# Design review: a minibinder against a Propionibacteriales glyoxalase-family protein

The target, a glyoxalase/fosfomycin resistance/dioxygenase domain-containing protein from Propionibacteriales: MSQLTHDIDGDGTQMRTAKDFRLVAINIGVDSNAQLDAACAFWGKVLGAELEDWGSPSRQVVLGKGEAVGFLNIRVRSADEPHFGHTSAFGLGVVGLDETHGRALAAGATEHYPPTDGENMPRHSLIEDSVGNRVVLWEGSR

The starting minibinder, 71 residues long: MVDITLEELKEFLRKLLKKLGVNVKRIEDYGASLFAYDEDDNYIKINLSIFDGKLYVTFEYKGKVYPVQVV

This is the structural model for those sequences.
């Protein structure tokens, strides 16, 4: 379990029984406060939302609405966390894929491929953020 | 709400990764991500996304990104 910034018992990230699971947080690790500021500027542009200060050295934004609420959390690495900040590939459902993809490119993302129609899957694209995470942007309807 | 249990998701991932040549020893759940370990404790980080009532997983293996809709 990476960092939880909400009480598991107390807000929209409440645990559910055996047929349910919840997205809690996507963690992005950086190596300095300068890198934190840059990553937050990038992701703020991509998501159209300012990342809130959750205590130095961490910033966070709420992802989703209703019961499927989670967080994008960007944090300066602790030396004691061997998995934290590992570059990875993750996905985000977005409303207005072409606009979001465009904001990502304007914010400096590397484009791996543009929005692509899928036969049995939603339209999606692939970008790379400032720290090397490869991010699938899925077109959502909400 | 996504209509799949954690154990069903783990079984889906075991089958998917087996098709890629990965024999999963165990899968650890960290909320937004699952870590699938092979017999040598190498791992693949599998990130979850939920939107529009559907569950997606995204991971990288041997340089390729796999965007997969689970349900």
């Amino acid at each position: 379990m990476s960092q939880l910034t909400h009480d598991i018992d107390g807000d929209g990230t409440q645990m559910r029984t055996a047929k349910d699971f919840r997205l809690v947080a996507i963690n992005i690790g950086v190596d300095s406060n300068a890198q934190l500021d840059a990553a937050c500027a990038f992701w703020g542009k991509v998501l159209g939302a300012e990342l809130e200060d959750w205590g130095s050295p961490s910033r966070q934004v709420v992802l989703g609405k209703g019961e499927a609420v989670g967080f994008l959390n960007i944090r300066v690495r602790s030396a004691d966390e061997p998995h934290f900040g590992h570059t990875s590939a993750f996905g985000l459902g977005v409303v207005g894929l072409d606009e979001t993809h465009g904001r990502a490119l304007a914010a400096g993302a590397t484009e791996h491929y543009p929005p692509t129609d899928g036969e049995n899957m939603p339209r999606h694209s692939l970008i790379e953020d400032s720290v090397g995470n490869r991010v699938v942007l899925w077109e959502g309807s909400r | 709400m996504v209509d799949i249990t954690l154990e069903e998701l783990k079984e889906f991932l075991r089958k998917l990764l087996k098709k890629l040549g990965v024999n999963v020893k165990r899968i650890e759940d960290y909320g937004a991500s699952l870590f699938a370990y092979d017999e040598d404790d190498n791992y693949i980080k599998i990130n979850l996304s939920i939107f529009d009532g559907k569950l997606y997983v995204t991971f990288e293996y041997k340089g390729k990104v796999y965007p997969v809709q689970v349900v």

The site centered on the target's strands, notably Ala89 to Gly93, Leu126, Arg134, Val136 and Trp138, which offered nonpolar surface, backbone hydrogen-bonding groups and a positive charge. Strands 3 to 5 of the starting binder covered this face, while binder residues Ile4, Leu9, Leu48, Ile50 and Leu55 gathered around Phe21 in a target loop.

All structures and binding effects described here were computed, and none was measured. Each variant was built on and compared with the working design, meaning the best design up to that point.

## p.Gly31Asp

With p.Gly31Asp, predicted affinity fell, and the starting sequence remained the working design. Binder Gly31 sat in a loop without a lasting target contact, and the variant could not be placed reliably, so the contacts did not explain the loss.

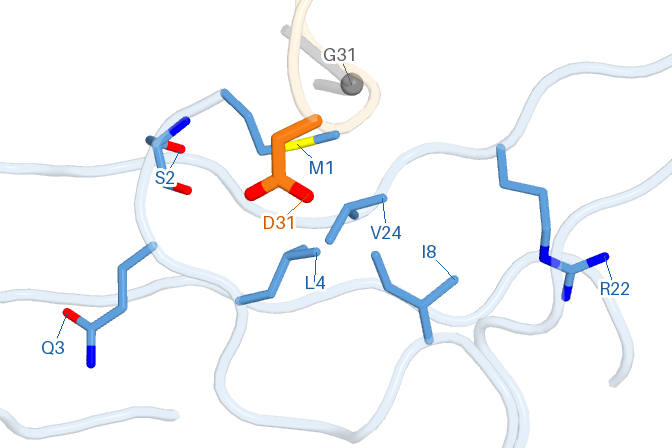
The p.Gly31Asp variant laid onto the working design's pose near target Leu4, Arg22 and Val24, with the old residue gray, the new side chain orange and target residues blue. Dashes in these pictures mark polar contacts in a single prediction; some don't hold up in repeat predictions, and the text doesn't count them.

## p.Phe51Leu

The p.Phe51Leu variant underperformed in silico and was dropped. On binder strand 3, Phe51 had rested against target Gly93 and Trp138. No dependable pose emerged with leucine, which may have been too small to replace the broad aromatic face.

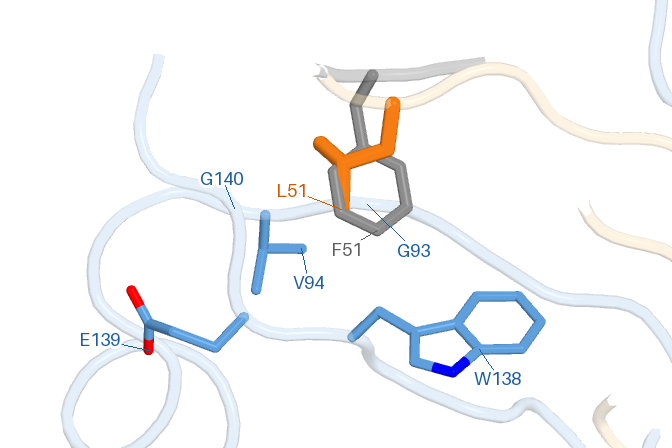
The p.Phe51Leu substitution beside target Gly93, Trp138 and Gly140.

## p.Ile4Trp

The predicted effect of p.Ile4Trp was negative, so isoleucine stayed. In the binder's N-terminal loop, Ile4 had contacted target Phe21, whereas the variant's binding mode was uncertain. A bulky indole might have crowded the other side chains around that ring.

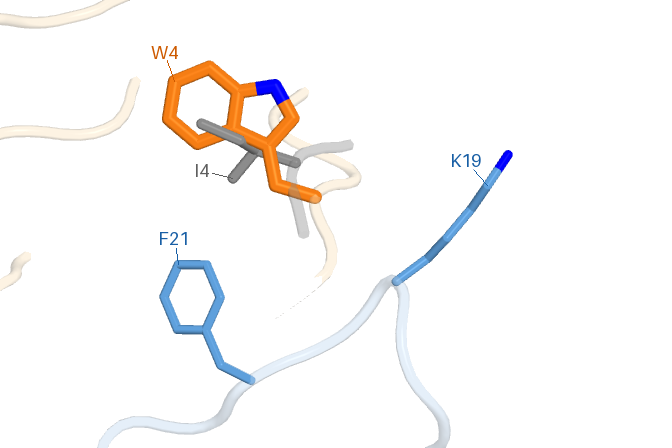
The p.Ile4Trp variant overlaid on the working pose, with target Lys19 and Phe21.

## p.Ile4Leu/p.Pro67Ile

Together, p.Ile4Leu/p.Pro67Ile were computed to be unfavorable, and neither was kept. Binder Ile4 had met target Phe21, and Pro67 on binder strand 5 had lain against target Val136 and Trp138. Both replacements were hydrophobic, suggesting that shape mattered, but the complex was poorly defined and neither could be blamed individually.

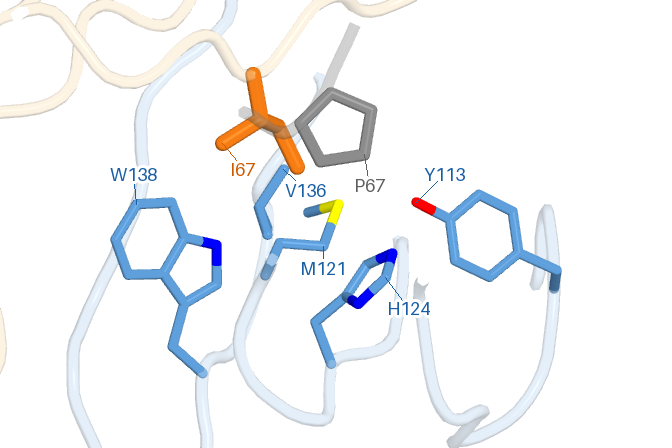
The p.Pro67Ile substitution among target Tyr113, His124, Val136 and Trp138.

## p.Asp52Asn

Predicted affinity decreased with p.Asp52Asn, which was set aside. From a binder loop, Asp52 had nestled against target Gly140 and Ser141, hydrogen bonding to the serine's backbone and side chain. The variant had no trustworthy placement. Asparagine is similar in size but neutral and a weaker acceptor, so the carboxylate may have been important.

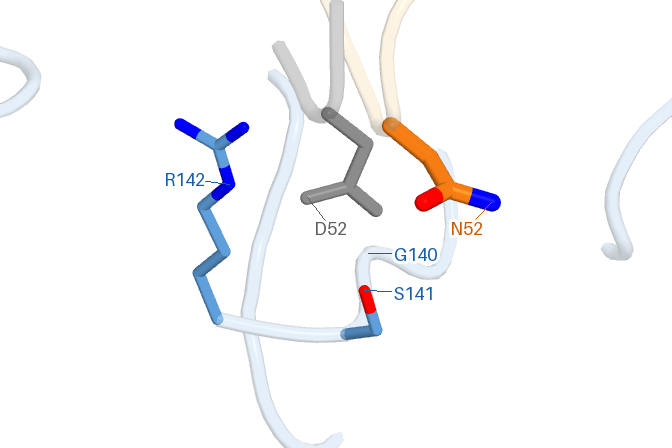
The p.Asp52Asn variant superimposed on the working pose near target Gly140, Ser141 and Arg142.

## p.Val65Ile

The p.Val65Ile substitution was computed to be unfavorable, and valine remained. On binder strand 5, Val65 had fitted among target Ala89, Leu126 and Arg134. That space perhaps lacked room for another carbon, although the modelled complex was too uncertain to show a clash.

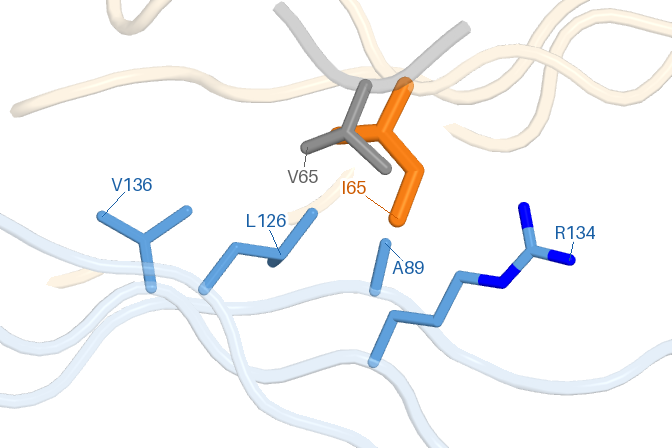
The p.Val65Ile substitution with target Ala89, Leu126, Arg134 and Val136.

## p.Phe35Ile

Predicted affinity was essentially unchanged by p.Phe35Ile, and the working design kept phenylalanine. Phe35 on binder strand 2 had leaned on target His83, while isoleucine made no persistent target contact. The ring's contact therefore appeared dispensable.

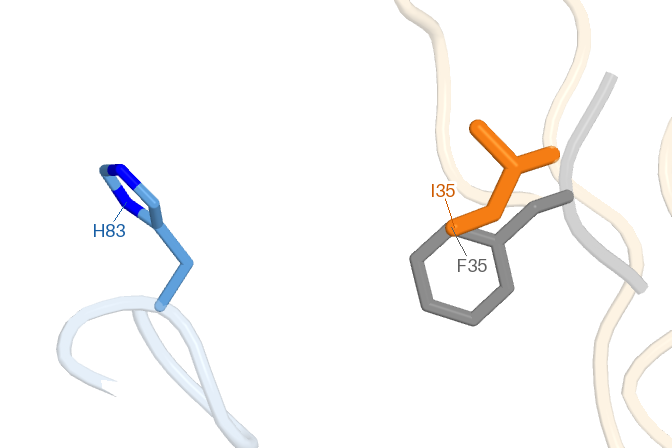
The p.Phe35Ile substitution opposite target His83.

## p.Ser49Asp

The p.Ser49Asp variant underperformed in silico and was discarded. Ser49 on binder strand 3 had hydrogen bonded to the backbone of target Gly91. Aspartate gave no reliable pose, plausibly because it removed a hydroxyl donor and brought a charge close to the target's backbone.

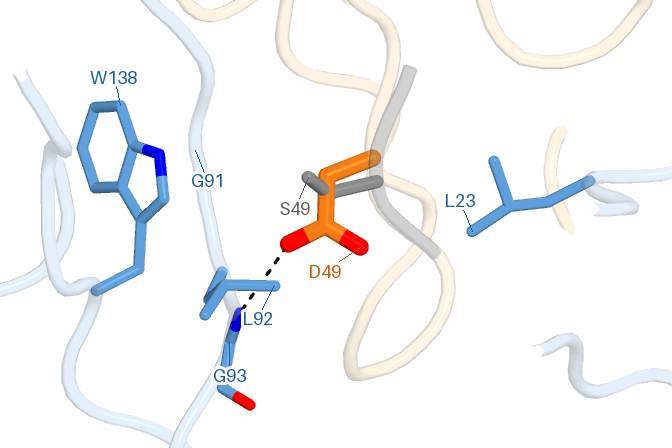
The p.Ser49Asp substitution near target Leu23, Gly91, Leu92 and Gly93.

## p.Phe35Met

For p.Phe35Met, the predicted effect was negative, and the substitution was not adopted. Binder Phe35 had touched target His83, but methionine's contacts could not be established. Since isoleucine had given up that contact without penalty, its loss alone could not explain the result.

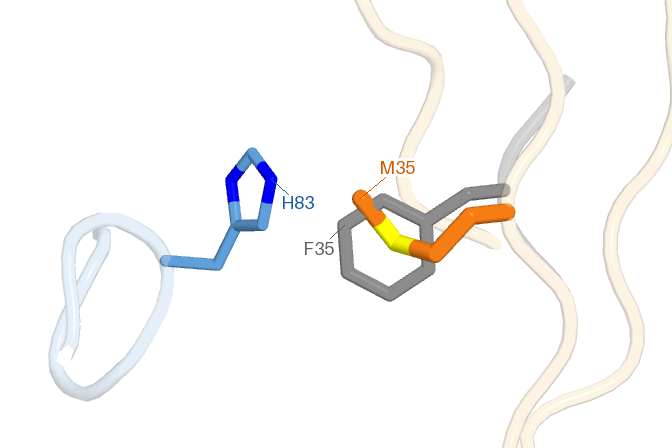
The p.Phe35Met variant laid onto the working pose beside target His83.

## p.Leu9Tyr

Predicted affinity fell with p.Leu9Tyr, so leucine was retained. Leu9 on binder helix 1 had belonged to the cluster around target Phe21. The variant's position was unresolved, but a larger ring with a polar tip may have suited that nonpolar space poorly.

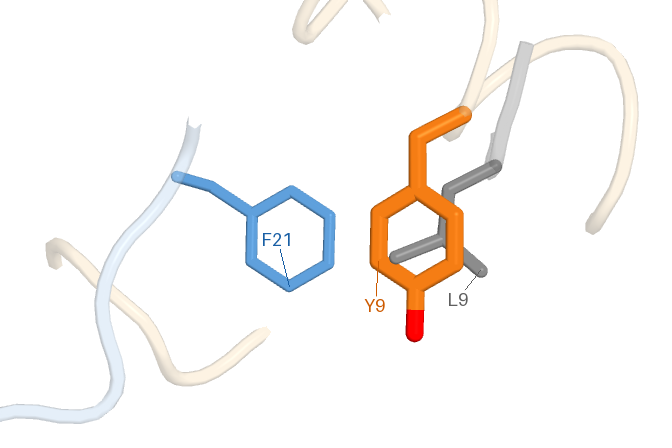
The p.Leu9Tyr variant overlaid on the working pose next to target Phe21.

## p.Tyr56Ala

The p.Tyr56Ala substitution had a negative predicted effect and was dropped. Tyr56 on binder strand 4 had pressed against target Pro122 and Trp138, both good partners for an aromatic ring. Alanine yielded no convincing complex and probably could not reach them.

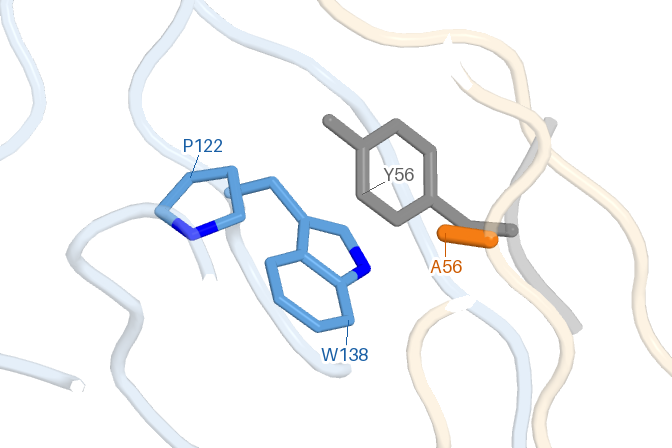
The p.Tyr56Ala variant placed on the working pose, with target Pro122 and Trp138.

## p.Leu48Arg/p.Tyr56Met

The p.Leu48Arg/p.Tyr56Met variant underperformed in silico and went no further. Leu48 on binder strand 3 had contacted target Phe21, and binder Tyr56 had covered target Pro122 and Trp138. The new contacts were uncertain. A charge in the hydrophobic cluster, loss of the ring, or both could have been responsible.

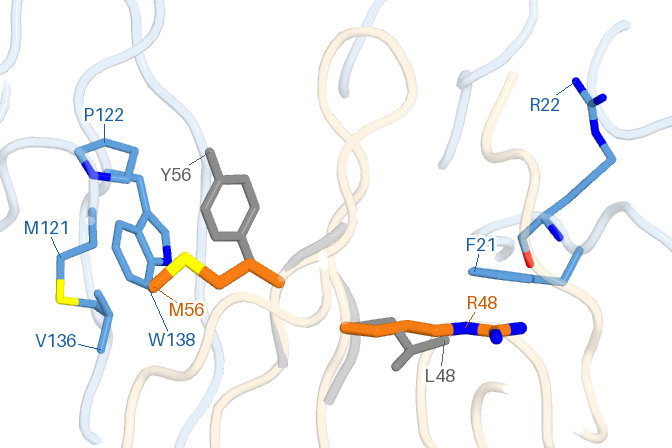
The p.Leu48Arg/p.Tyr56Met variant superimposed on the working pose near target Phe21, Arg22, Pro122 and Trp138.

## p.Tyr43Ser/p.Leu55Ile

With p.Tyr43Ser/p.Leu55Ile, predicted affinity decreased, leaving the starting sequence in place. Tyr43 on binder strand 3 had only grazed target His86, while Leu55 on binder strand 4 had met target Phe21. The variant could not be positioned with confidence, and the effects of removing a ring and moving a side-chain branch were not separable.

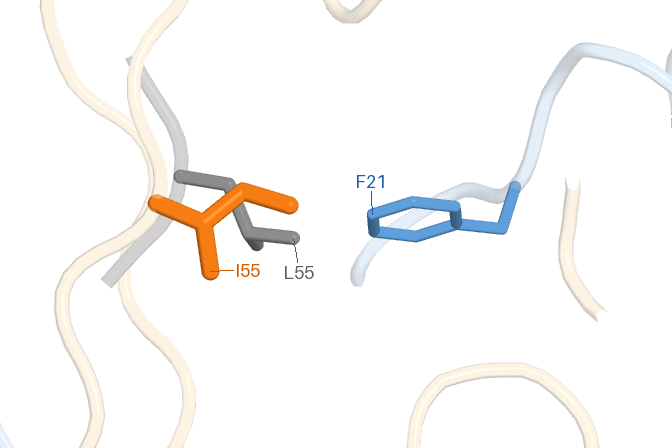
The p.Leu55Ile substitution laid onto the working pose beside target Phe21.

## p.Lys45Glu/p.Tyr56Phe

Predicted affinity rose sharply with p.Lys45Glu/p.Tyr56Phe, which became the working design. On binder strand 3, Lys45 had lain against target Ser88, whereas Glu45 only brushed target His86 and Ser88. Binder Phe56 preserved the tyrosine's contacts with target Pro122 and Trp138. Elsewhere, binder Leu6 gained contact with target Phe21, and binder Phe35 lost contact with target His83.

The charge reversal may have suited the polar target loop, or removing the hydroxyl may have made the ring easier to bury. Neither substitution was tested alone, and the modest contact changes did not account for so large a gain.

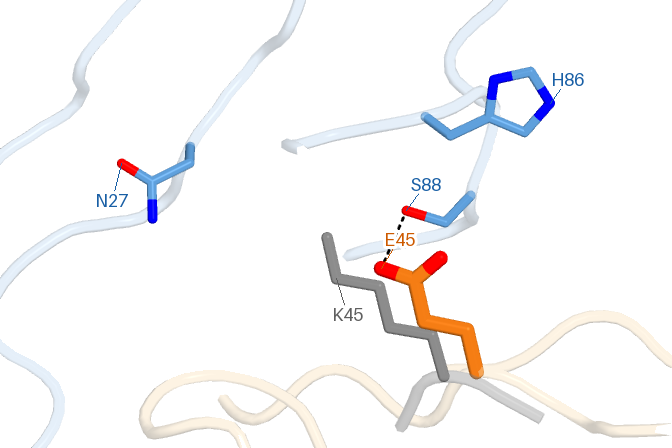
The p.Lys45Glu substitution with target Asn27, His86 and Ser88.

## p.Ser49Thr

The p.Ser49Thr variant outperformed the working design in silico and replaced it. Binder Thr49 kept serine's hydrogen bond to the backbone of target Gly91 and added close contact with target Gly91 and Leu92. Unlike aspartate, threonine preserved the neutral hydroxyl, and its methyl group probably filled spare room against the target strand.

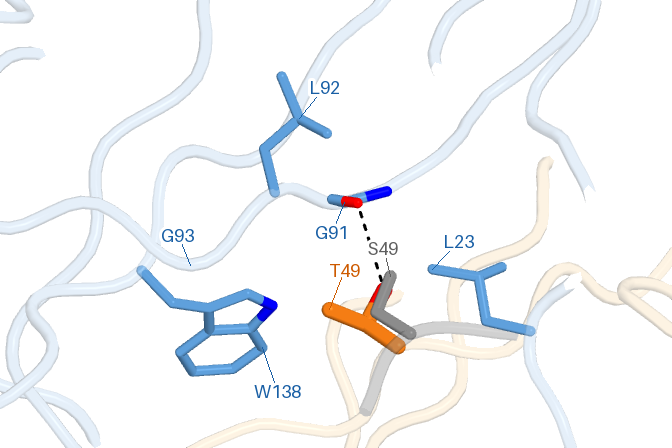
The p.Ser49Thr substitution near target Leu23, Gly91, Leu92 and Gly93.

## p.Glu7His/p.Lys64Arg

The p.Glu7His/p.Lys64Arg pair was computed to be strongly unfavorable and was not kept. Neither Glu7 on binder helix 1 nor Lys64 on binder strand 5 had engaged the target consistently, and the variant lacked a credible pose. The contacts left this large loss unexplained.

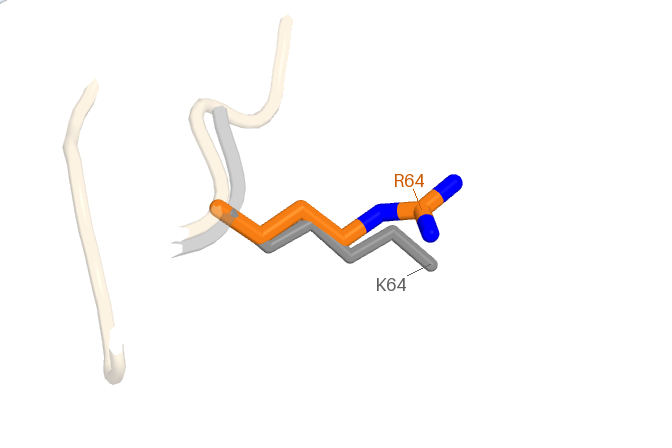
The p.Lys64Arg substitution overlaid on the working pose, with no target residue near enough to draw.

## p.Gly31Asp in the Glu45, Thr49 and Phe56 background

In this background, predicted affinity increased with p.Gly31Asp, and it was carried forward. Binder Gly31 had only skimmed target Arg22, whereas Asp31 hydrogen bonded to target Asn27. Binder Val2 also gained a backbone-to-backbone hydrogen bond with target Thr17 and contact with target Ala18, while binder Thr5 settled against target Lys19. Binder Leu55 and Val65 lost their contacts with target Phe21 and Ala89, respectively.

The same substitution had underperformed in the starting sequence. The intervening changes may have shifted the binder enough to give the carboxylate a partner.

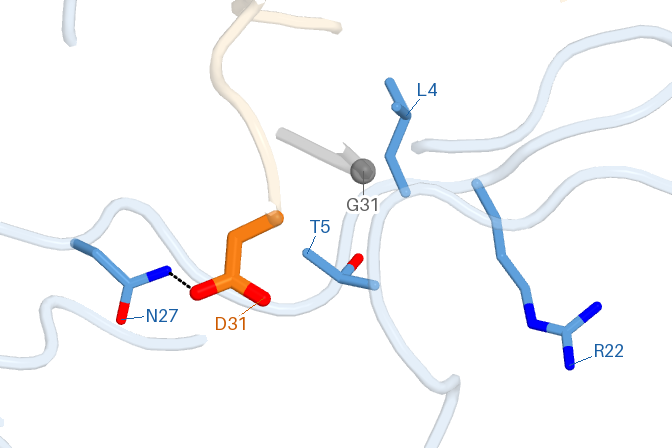
The p.Gly31Asp substitution with target Leu4, Thr5, Arg22 and Asn27.

## p.Phe51Val/p.Gln69Lys

Predicted affinity fell steeply with p.Phe51Val/p.Gln69Lys, and the working design stood. Binder Phe51 had spanned target Gly93, Trp138 and Gly140, while Gln69 on binder strand 5 had lightly touched target Asn120, Met121 and Pro122. No reliable complex emerged. Losing the ring was a plausible cause, given the result with leucine, but the added lysine could also have contributed.

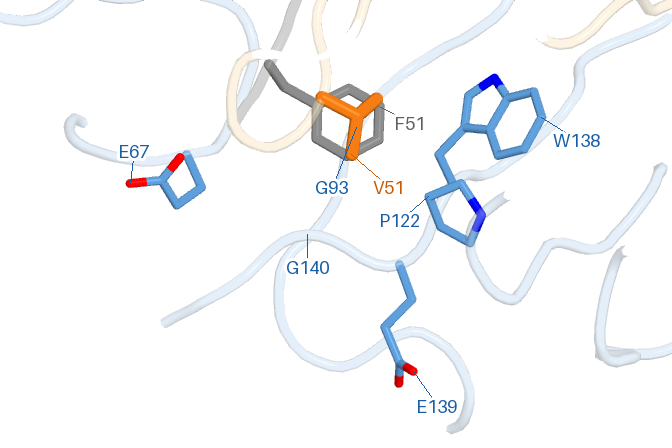
The p.Phe51Val substitution superimposed on the working pose near target Gly93, Pro122, Trp138 and Gly140.

## The final design: p.Gly31Asp/p.Lys45Glu/p.Ser49Thr/p.Tyr56Phe

The best design overall: MVDITLEELKEFLRKLLKKLGVNVKRIEDYDASLFAYDEDDNYIEINLTIFDGKLFVTFEYKGKVYPVQVV

This design far outperformed the starting sequence in silico, and its interface was predicted with confidence. Binder Val2 and Ile4 paired backbone to backbone with the target stretch from Thr17 to Lys19, and binder Asp3 formed a salt bridge with target Lys19. Binder Leu48 and Ile50 now lay against target Leu23. In this model, binder Glu45 hydrogen bonded to target Ser88, and binder Phe35 and Tyr43 touched target His83.

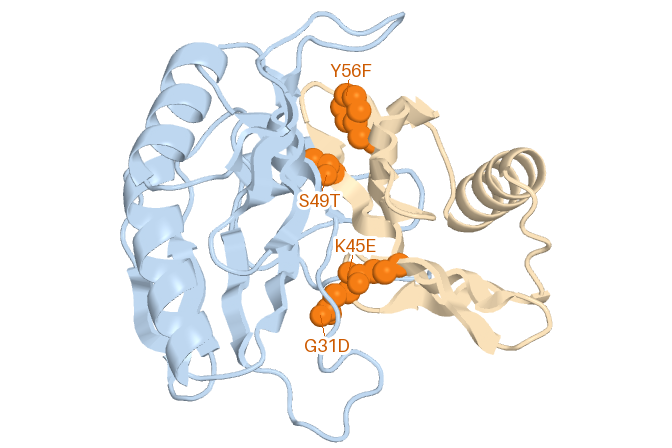
The whole final complex, with the target pale blue, the binder pale orange and side chains that differ from the start as orange spheres.

## What the predictions favored

On the target's strand face, the predictions favored aromatic rings at binder positions 51 and 56, both against target Trp138 and both phenylalanine in the best design. Binder position 49 did best with a small hydroxyl side chain bonded to the backbone of target Gly91, with threonine ahead of serine. Compact binder residues Thr58, Val65 and Pro67 covered the neighboring surface, and binder Glu60 formed a salt bridge with target Arg134. Around target Phe21, the favored design had aliphatic side chains at binder positions 4, 6 and 9.

At the polar edges, the predictions favored binder Asp52 against target Ser141, and binder Asp31 against target Asn27 once the other substitutions were present. Binder Glu45 was supported only jointly with Phe56.

The binder changes to avoid, by these predictions, were removing the ring at 51 or 56, adding large aromatics at 4 or 9, placing an acid at 49, neutralizing 52, enlarging 65 and putting methionine at 35. As position 31 showed, an outcome could depend on the rest of the sequence.